# Side-chain requirements at a nanobody–RelE interface

The target is the bacterial translation repressor RelE: MSYTVVLTNPAKKQIRKLPRSVQEQIIFMLEGLSEDPRPYHSTKLVGHQTAWRIKVGQYRVIYDIFDAELVVSVVRAAHRREVYR

The starting binder is a nanobody: QVQLVESGGGLVQAGGSLRLACIASGRTIIRLNVAWFRQAPGKEREFVAAITRYLDTTYYGESVKGRFTISRDNAKNTVYLQMNRLKPEDTAVYFCAADTGGLDGLGSPEGYDFWGQGTQVTVSS

Backbone model:
């Protein structure tokens, strides 16, 4: 069962600012989410119904999983210090 | 397997506009880097524009920068090339190309695995 992975406009803008190598690492990870939106190294965010997080180096990618629609929506990508504040 | 079909070519007077469409099948277009190339008779294939998978970063050849705009419509599984202020020098067969690789080398035809049949654009003076 394959998920469609999309990005919100804020997430696109955030990722475009990152080093090219980090952008490519994030894209590689997004391809993996289409096959498995809850990989072993992902974390469900406490207090959210659909939100999950994956670490990519010093960056965190936040996404929502919508199982009924088979959609993953990437909503944020930021440096670990910025994600907490 | 990815298939690409171009449309929207035709004859237009200098200064006019055309919108080309590249309709993809076999794979969701958000997963593809997509580029437009063009080839005039007797010349090598020239890079026109590209849009990256997922992130929509855009790149343009110097001769079209400011006049052409590439965009993606995920709902229609289509990439568009809006061509404004057309010149006779823009006359060529325009090809849509797609790739599933990384974000480098998007201006080289060798980097693309999938190609459309081409659509003729003719700009009269």
């Amino acid at each position: 069962m394959s998920y469609t992975v999309v990005l919100t406009n804020p997430a696109k803008k955030q990722i475009r600012k990152l080093p090219r190598s980090v952008q490519e690492q994030i894209i590689f990870m997004l391809e993996g989410l289409s096959e498995d939106p809850r990989p072993y190294h992902s974390t469900k965010l406490v207090g959210h119904q659909t939100a999950w997080r994956i670490k990519v180096g010093q960056y965190r990618v936040i996404y929502d999983i919508f199982d009924a629609e088979l959609v993953v929506s990437v909503v944020r990508a930021a440096h670990r210090r910025e994600v907490y504040r | 397997q990815v298939q690409l079909v171009e449309s929207g070519g035709g004859l237009v007077q200098a200064g006019g506009s055309l919108r080309l469409a590249c309709i993809a099948s076999g794979r969701t277009i958000i997963r593809l880097n997509v580029a437009w190339f063009r080839q005039a008779p007797g010349k090598e294939r020239e890079f026109v524009a590209a849009i990256t998978r997922y992130l929509d970063t855009t790149y343009y050849g110097e001769s079209v920068k400011g006049r052409f705009t590439i965009s993606r419509d995920n709902a229609k599984n289509t990439v568009y090339l809006q061509m404004n202020r057309l010149k006779p020098e823009d006359t060529a067969v325009y090809f849509c190309a797609a790739d599933t690789g990384g974000l480098d080398g998007l201006g080289s035809p060798e980097g693309y695995d999938f190609w459309g049949q081409g659509t003729q654009v003719t700009v009269s003076s």

The site combines a helical face of RelE, running from Lys12 to Glu31, with the strand from Thr4 to Leu7. Its hydrophobic residues, including Leu7, Ile15, Ile27 and Leu30, lie among the charges of Lys12, Arg16, Arg20, Glu24 and Glu31.

Every structure and effect reported here is computationally predicted rather than measured. Numbering is sequential along each chain, not by an antibody scheme. Each mutant is built on and compared with the best design so far, called the reference. Changes always concern the nanobody, and their contact partners belong to RelE.

## CDR2 and CDR3 on the helical face

The first mutant combines p.Arg53Tyr, p.Tyr54Phe and p.Asp56Thr in CDR2. Arg53 rests against Ile27, and Asp56 forms a salt bridge with Lys12. Tyr54 contacts Val5, Leu7, Ile27, Leu30 and Glu31, hydrogen-bonding to the last. Versus the reference, the mutant is predicted to be a far weaker binder, and it has no reliable pose. Losing two charges and the tyrosine hydroxyl together may remove too much polar complementarity.

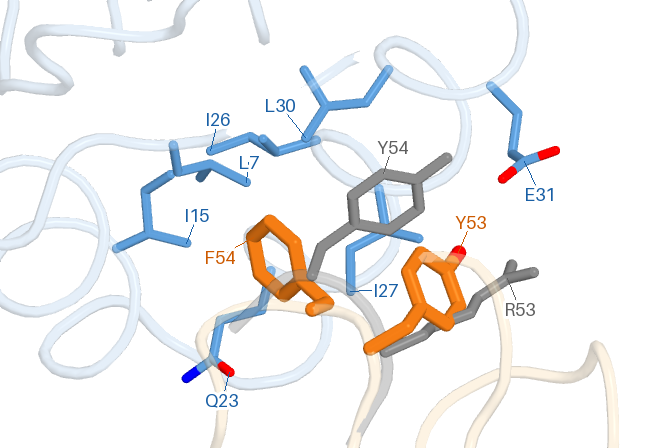
Changes p.Tyr54Phe and p.Arg53Tyr on the reference pose near RelE Leu7, Ile27 and Glu31, with old side chains gray, new ones orange and target residues blue. These views use one predicted model apiece and draw its polar contacts as dashes; only those that persist from model to model count as bonds in the text.

The next pairs p.Leu55Ile with p.Asp104Ser. Leu55 in CDR2 touches Ile15, Gln23 and Ile27, with a backbone hydrogen bond to Arg16. Asp104 in CDR3 pairs with Arg20 but lies near the like-charged Glu24. The mutant's predicted affinity is higher, and it becomes the reference. Ile55 retains Ile15, Ile27 and the backbone bond, Ser104 only grazes Arg20 and Glu24, and the nanobody's Arg53 gains a salt bridge to Glu31. That bridge and relief of repulsion may outweigh the lost Arg20 pairing.

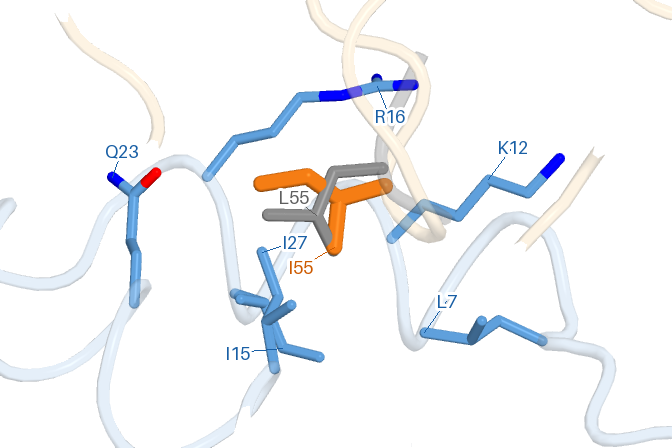
Change p.Leu55Ile among RelE Ile15, Arg16, Gln23 and Ile27.

In CDR3, p.Leu103Trp accompanies p.Ser104Trp. Leu103 lies against Arg20, Gln23, Glu24 and Ile27 and makes backbone hydrogen bonds to Arg20 and Glu24, which Ser104 brushes. According to the model, the pair likely diminishes binding. Neither tryptophan holds a steady contact with RelE, suggesting that two adjacent indoles are too bulky to settle against this helix.

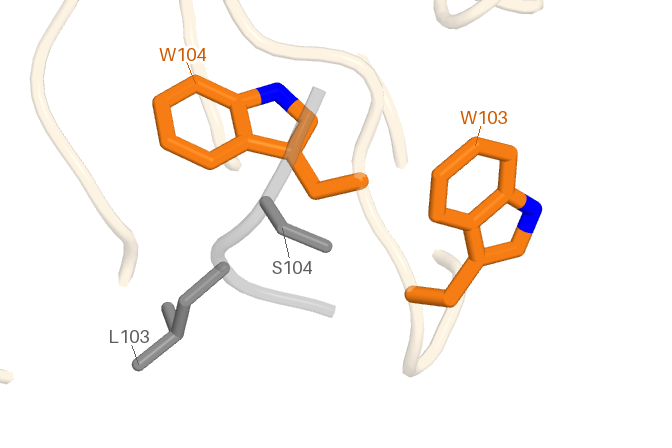
Changes p.Leu103Trp and p.Ser104Trp, with the reference binder superposed on the mutant pose.

Changes p.Ile30Leu, p.Asp56Pro and p.Leu103Val span all three loops. Ile30 in CDR1 contacts Val6, Asp56 pairs with Lys12, and Leu103 covers the helix from Arg20 to Ile27. Modeling suggests that the combination greatly loosens binding, and the placement becomes uncertain. Proline removes a charge and restricts the backbone, while valine has less reach than leucine, so either could contribute.

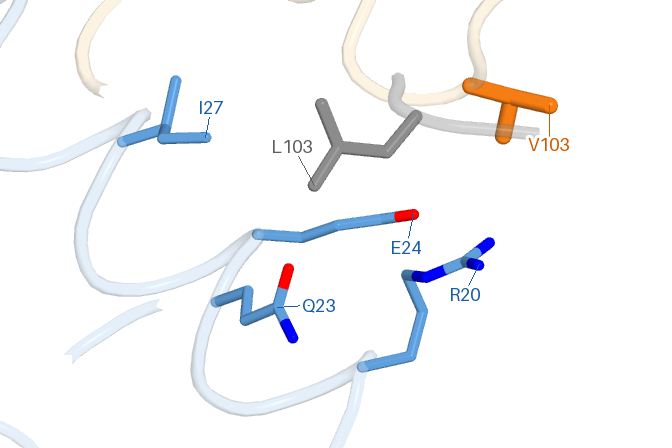
Change p.Leu103Val on the reference pose, beside RelE Arg20, Gln23, Glu24 and Ile27.

## CDR2 and the flanking loops

Another CDR2 mutant carries p.Arg53His, p.Ile55Val and p.Asp56Ser. Arg53 engages Ile27 and Glu31, Ile55 sits against Ile15 and Ile27, and Asp56 pairs with Lys12. The prediction is clear: this mutant binds much worse. No dependable pose emerges. Shorter, largely neutral residues probably cannot sustain the two salt bridges, and valine offers less hydrophobic surface.

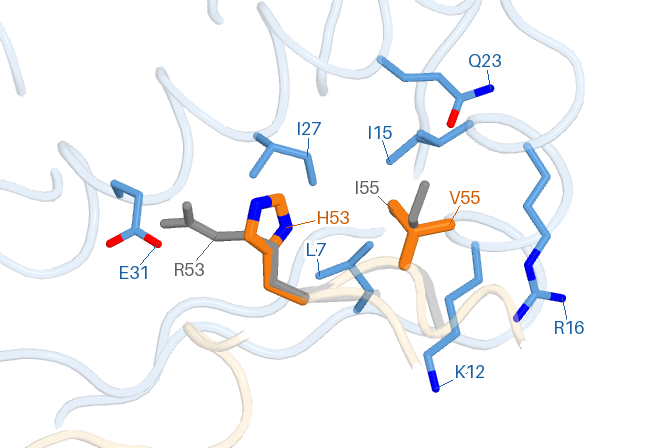
Changes p.Ile55Val and p.Arg53His near RelE Ile15, Ile27 and Glu31.

With p.Arg31Gln and p.Ile55Arg, one arginine leaves CDR1 and another enters CDR2. Arg31 forms a salt bridge with Glu31, while Ile55 contacts Ile15 and Ile27 and bonds to Arg16 through its backbone. Against the reference, this is expected to be a much weaker binder, with no credible docking arrangement. Glutamine cannot form the ion pair, and the new arginine would bring positive charge to a hydrophobic patch bordered by Lys12 and Arg16.

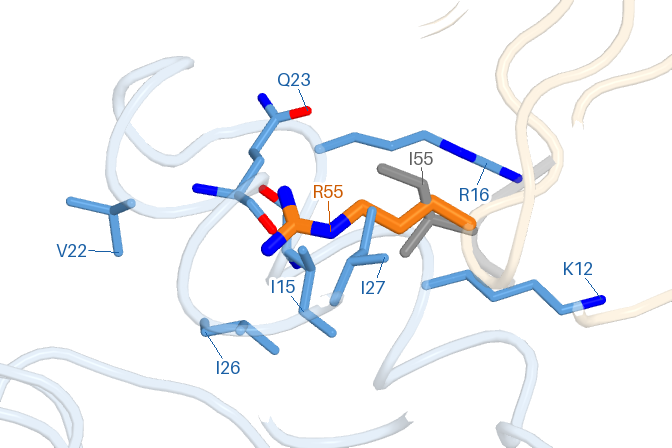
Change p.Ile55Arg on the reference pose, near RelE Lys12, Ile15, Arg16 and Ile27.

The following mutant joins p.Tyr54Asn, p.Tyr59Arg and p.Gly102Asn. Tyr54 spans the strand and the helix bearing Glu31, whereas Tyr59 in CDR2 only skims Arg20, and Gly102 in CDR3 only skims Glu24. Its computed affinity appears far lower, and its position is unresolved. Asparagine probably cannot replace the ring's hydrophobic contacts, although placing Arg59 near the target's Arg20 may also be unfavorable.

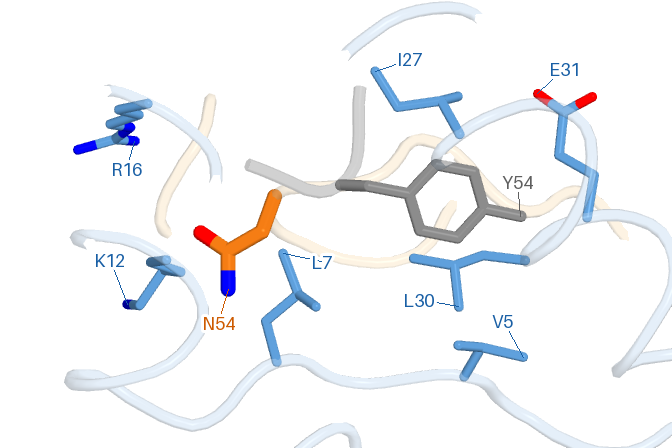
Change p.Tyr54Asn near RelE Val5, Leu7, Ile27, Leu30 and Glu31.

Changes p.Arg53Glu and p.Thr57Pro both fall in CDR2. Arg53 lies on Ile27 and pairs with Glu31, and Thr57 makes marginal contact with Arg16. The model indicates that they likely diminish binding severely, leaving no trustworthy pose. Charge reversal would turn attraction to Glu31 into repulsion, and proline could also distort the loop.

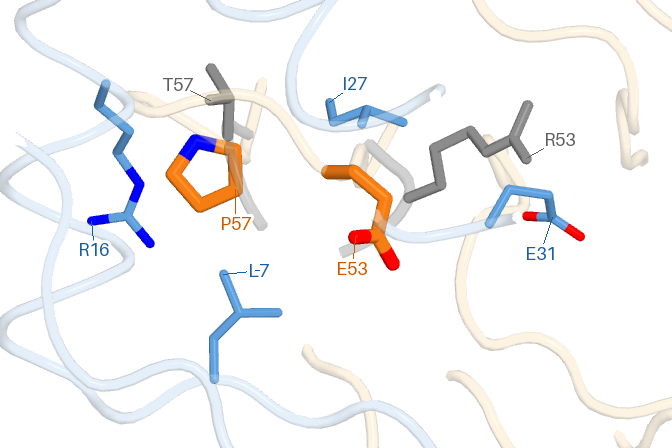
Changes p.Arg53Glu and p.Thr57Pro on the reference pose, near RelE Arg16, Ile27 and Glu31.

Two CDR3 glycines are replaced through p.Gly102Pro and p.Gly111Ser. Gly102 grazes Glu24, and Gly111 has no stable contact with RelE. The modeled complex suggests that the pair tightens binding, and this mutant becomes the reference. Pro102 still only grazes Glu24 and Ser111 gains no partner, so contacts do not explain the improvement. A less flexible loop is one possibility.

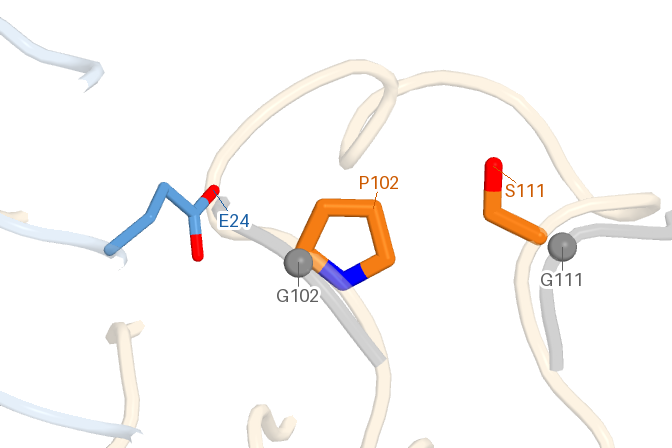
Changes p.Gly102Pro and p.Gly111Ser, with RelE Glu24.

## The patch between strand and helix

One mutant here combines p.Ile30Leu, p.Tyr54Val and p.Tyr59Ala. Ile30 touches Val6, Tyr54 covers Val5, Leu7, Ile27 and Leu30 while bonding to Glu31, and Tyr59 brushes Arg20. The computed result is much poorer binding, without a well-defined complex. Valine is hydrophobic, but probably too short to span the patch, and its side chain cannot hydrogen-bond.

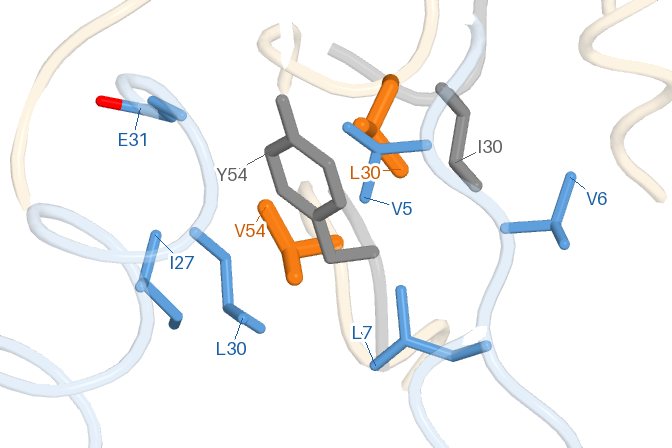
Changes p.Tyr54Val and p.Ile30Leu beside RelE Val5, Val6, Leu7, Ile27 and Glu31.

Change p.Tyr54Phe returns, now with p.Asp56Gly. In the reference, Tyr54 hydrogen-bonds to Glu31 from the hydrophobic patch, and Asp56 pairs with Lys12. By comparison, the mutant is predicted to be a far weaker binder and cannot be placed reliably. The ring alone seems insufficient when both hydroxyl and carboxylate are missing, though added flexibility from glycine may matter too.

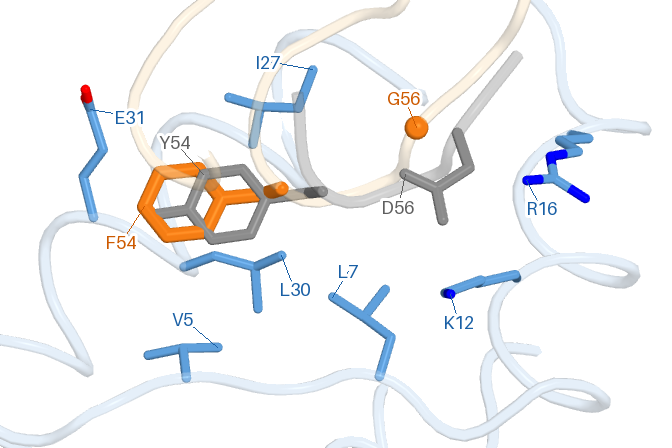
Changes p.Tyr54Phe and p.Asp56Gly near RelE Leu7, Lys12, Ile27 and Glu31.

Next, p.Tyr54Leu accompanies p.Pro102Gln. Tyr54 makes its extensive contacts from Val5 to Glu31, while Pro102 has only a slight contact with Glu24. Predicted affinity falls far below that of the reference, and the pose is uncertain. Leucine lacks both the flat ring and the hydroxyl, a plausible cause, but any loop restraint from proline is lost as well.

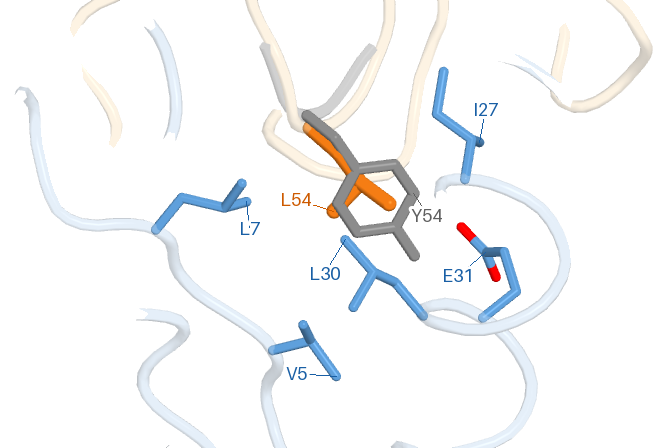
Change p.Tyr54Leu among RelE Val5, Leu7, Ile27, Leu30 and Glu31.

A further mutant carries p.Tyr54Lys, p.Ile55Val and p.Ser104Arg. Tyr54 occupies the patch beside Glu31, Ile55 now contacts Ile15, Arg16, Gln23 and Ile27, and Ser104 skims Arg20 and Glu24. On the model's evidence, these changes likely weaken binding greatly, and no convincing pose remains. Lysine could in principle pair with Glu31, but would put a charge among hydrophobic residues. Valine may pack less fully, and Arg104 may repel the target's Arg20.

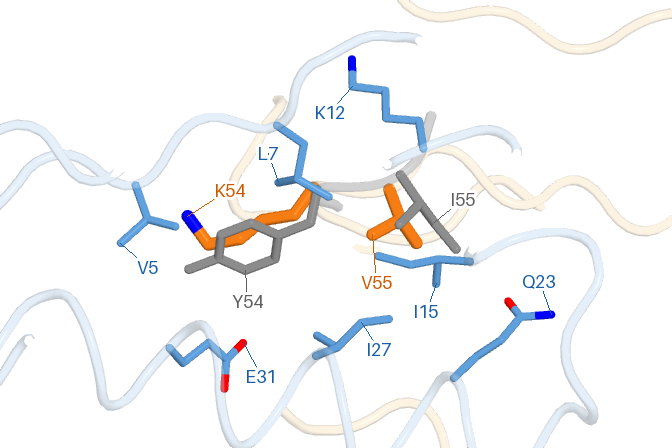
Changes p.Ile55Val and p.Tyr54Lys near RelE Leu7, Ile15, Ile27 and Glu31.

## The three loops across the site

Change p.Ile30Arg in CDR1 comes with p.Asp99Ser and p.Thr100Asp in CDR3. Ile30 rests on Val6, and neither CDR3 residue contacts RelE consistently. The modeled complex points to tighter binding, so the mutant becomes the reference. Arg30 still rests on Val6, presumably through its aliphatic stem, while Ser99 and Asp100 find no steady partner. The nanobody's Asp56 loses its packing against Lys12 but keeps the salt bridge. These contacts leave the gain unexplained.

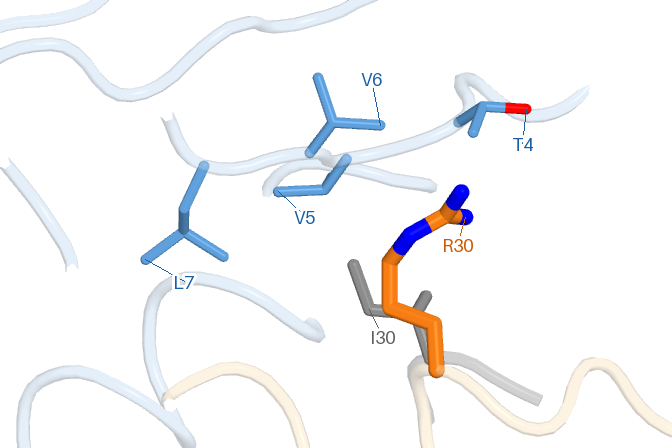
Change p.Ile30Arg beside RelE Thr4, Val5, Val6 and Leu7.

Changes p.Tyr54Trp, p.Ile55Pro and p.Pro102Val follow. Tyr54 now contacts Leu7, Ile27, Leu30 and Glu31, Ile55 touches Ile15, Arg16 and Gln23, and Pro102 grazes Glu24. This mutant is computed to bind far worse, with no secure placement. Tryptophan may fit the patch poorly, and proline at 55 may disturb the backbone hydrogen bond to Arg16.

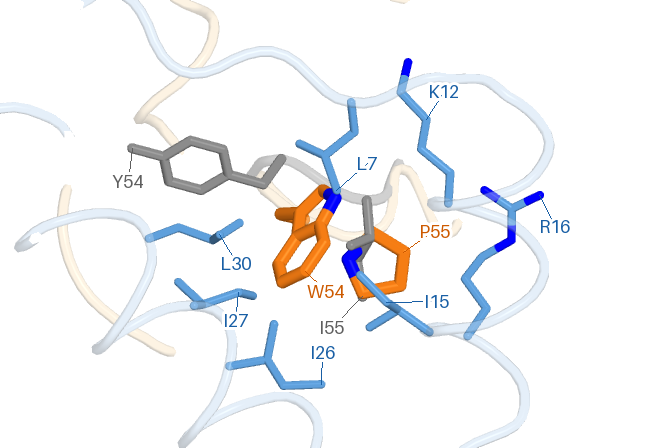
Changes p.Tyr54Trp and p.Ile55Pro on the reference pose, near RelE Leu7, Ile15, Arg16 and Ile27.

Change p.Thr57Leu is paired with p.Leu103Phe. Thr57 brushes Arg16, while Leu103 lies against Arg20, Glu24 and Ile27 with a backbone hydrogen bond to Glu24. Versus the reference, the mutant is predicted to be the weaker binder. The pose shifts, with Leu57 reaching Lys12 and Ile27, and Phe103 retaining only Ile27. Ile55 gains Val5 and Leu7, and Arg53 trades packing on Ile27 for Glu31. CDR1 loses both its Val6 contact and its salt bridge to Glu31, so the new contacts apparently do not repay those surrendered.

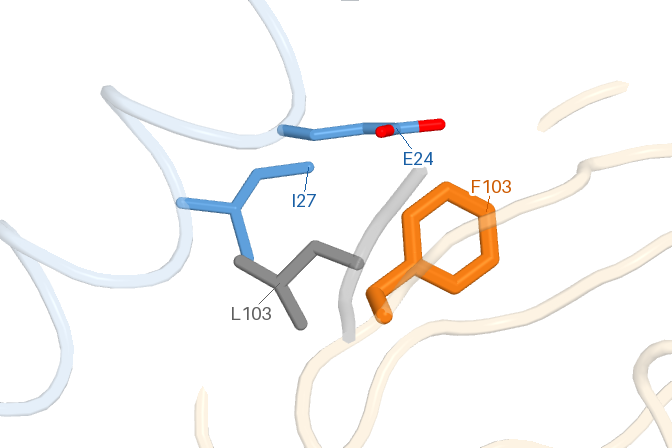
Change p.Leu103Phe near RelE Glu24 and Ile27, with the reference binder superposed on the mutant pose.

## What the RelE surface favors

The best design carries p.Ile30Arg, p.Leu55Ile, p.Asp99Ser, p.Thr100Asp, p.Gly102Pro, p.Asp104Ser and p.Gly111Ser. It is predicted to bind far better than the starting nanobody, through a confidently modeled interface.

Its sequence is: QVQLVESGGGLVQAGGSLRLACIASGRTIRRLNVAWFRQAPGKEREFVAAITRYIDTTYYGESVKGRFTISRDNAKNTVYLQMNRLKPEDTAVYFCAASDGPLSGLGSPESYDFWGQGTQVTVSS

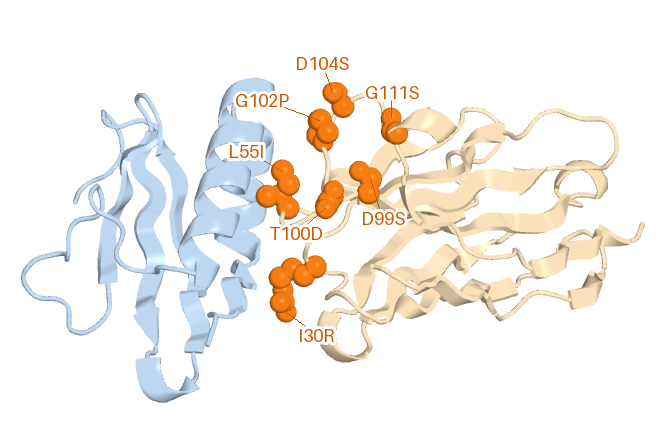
The final complex, with RelE pale blue, the nanobody pale orange and side chains that differ from the start as orange spheres.

Because every mutant combines changes, individual preferences remain inferences. The predictions favor a CDR2 core in which Tyr54 covers the target's Leu7, Ile27 and Leu30 and hydrogen-bonds to Glu31. Beside it, position 55 suits isoleucine or leucine against Ile15, with its backbone bonded to Arg16. Charges frame this core: the nanobody's Arg31 and Arg53 pair with Glu31, and its Asp56 pairs with Lys12.

In CDR3, the predictions favor Leu103 against the target's Arg20, Glu24 and Ile27, flanked by proline at 102 and a small neutral residue at 104. In CDR1, either isoleucine or arginine at 30 can cover Val6. They argue against replacing Tyr54, removing or reversing the framing charges, introducing proline at 55 to 57, and placing aromatic bulk at 103 or 104.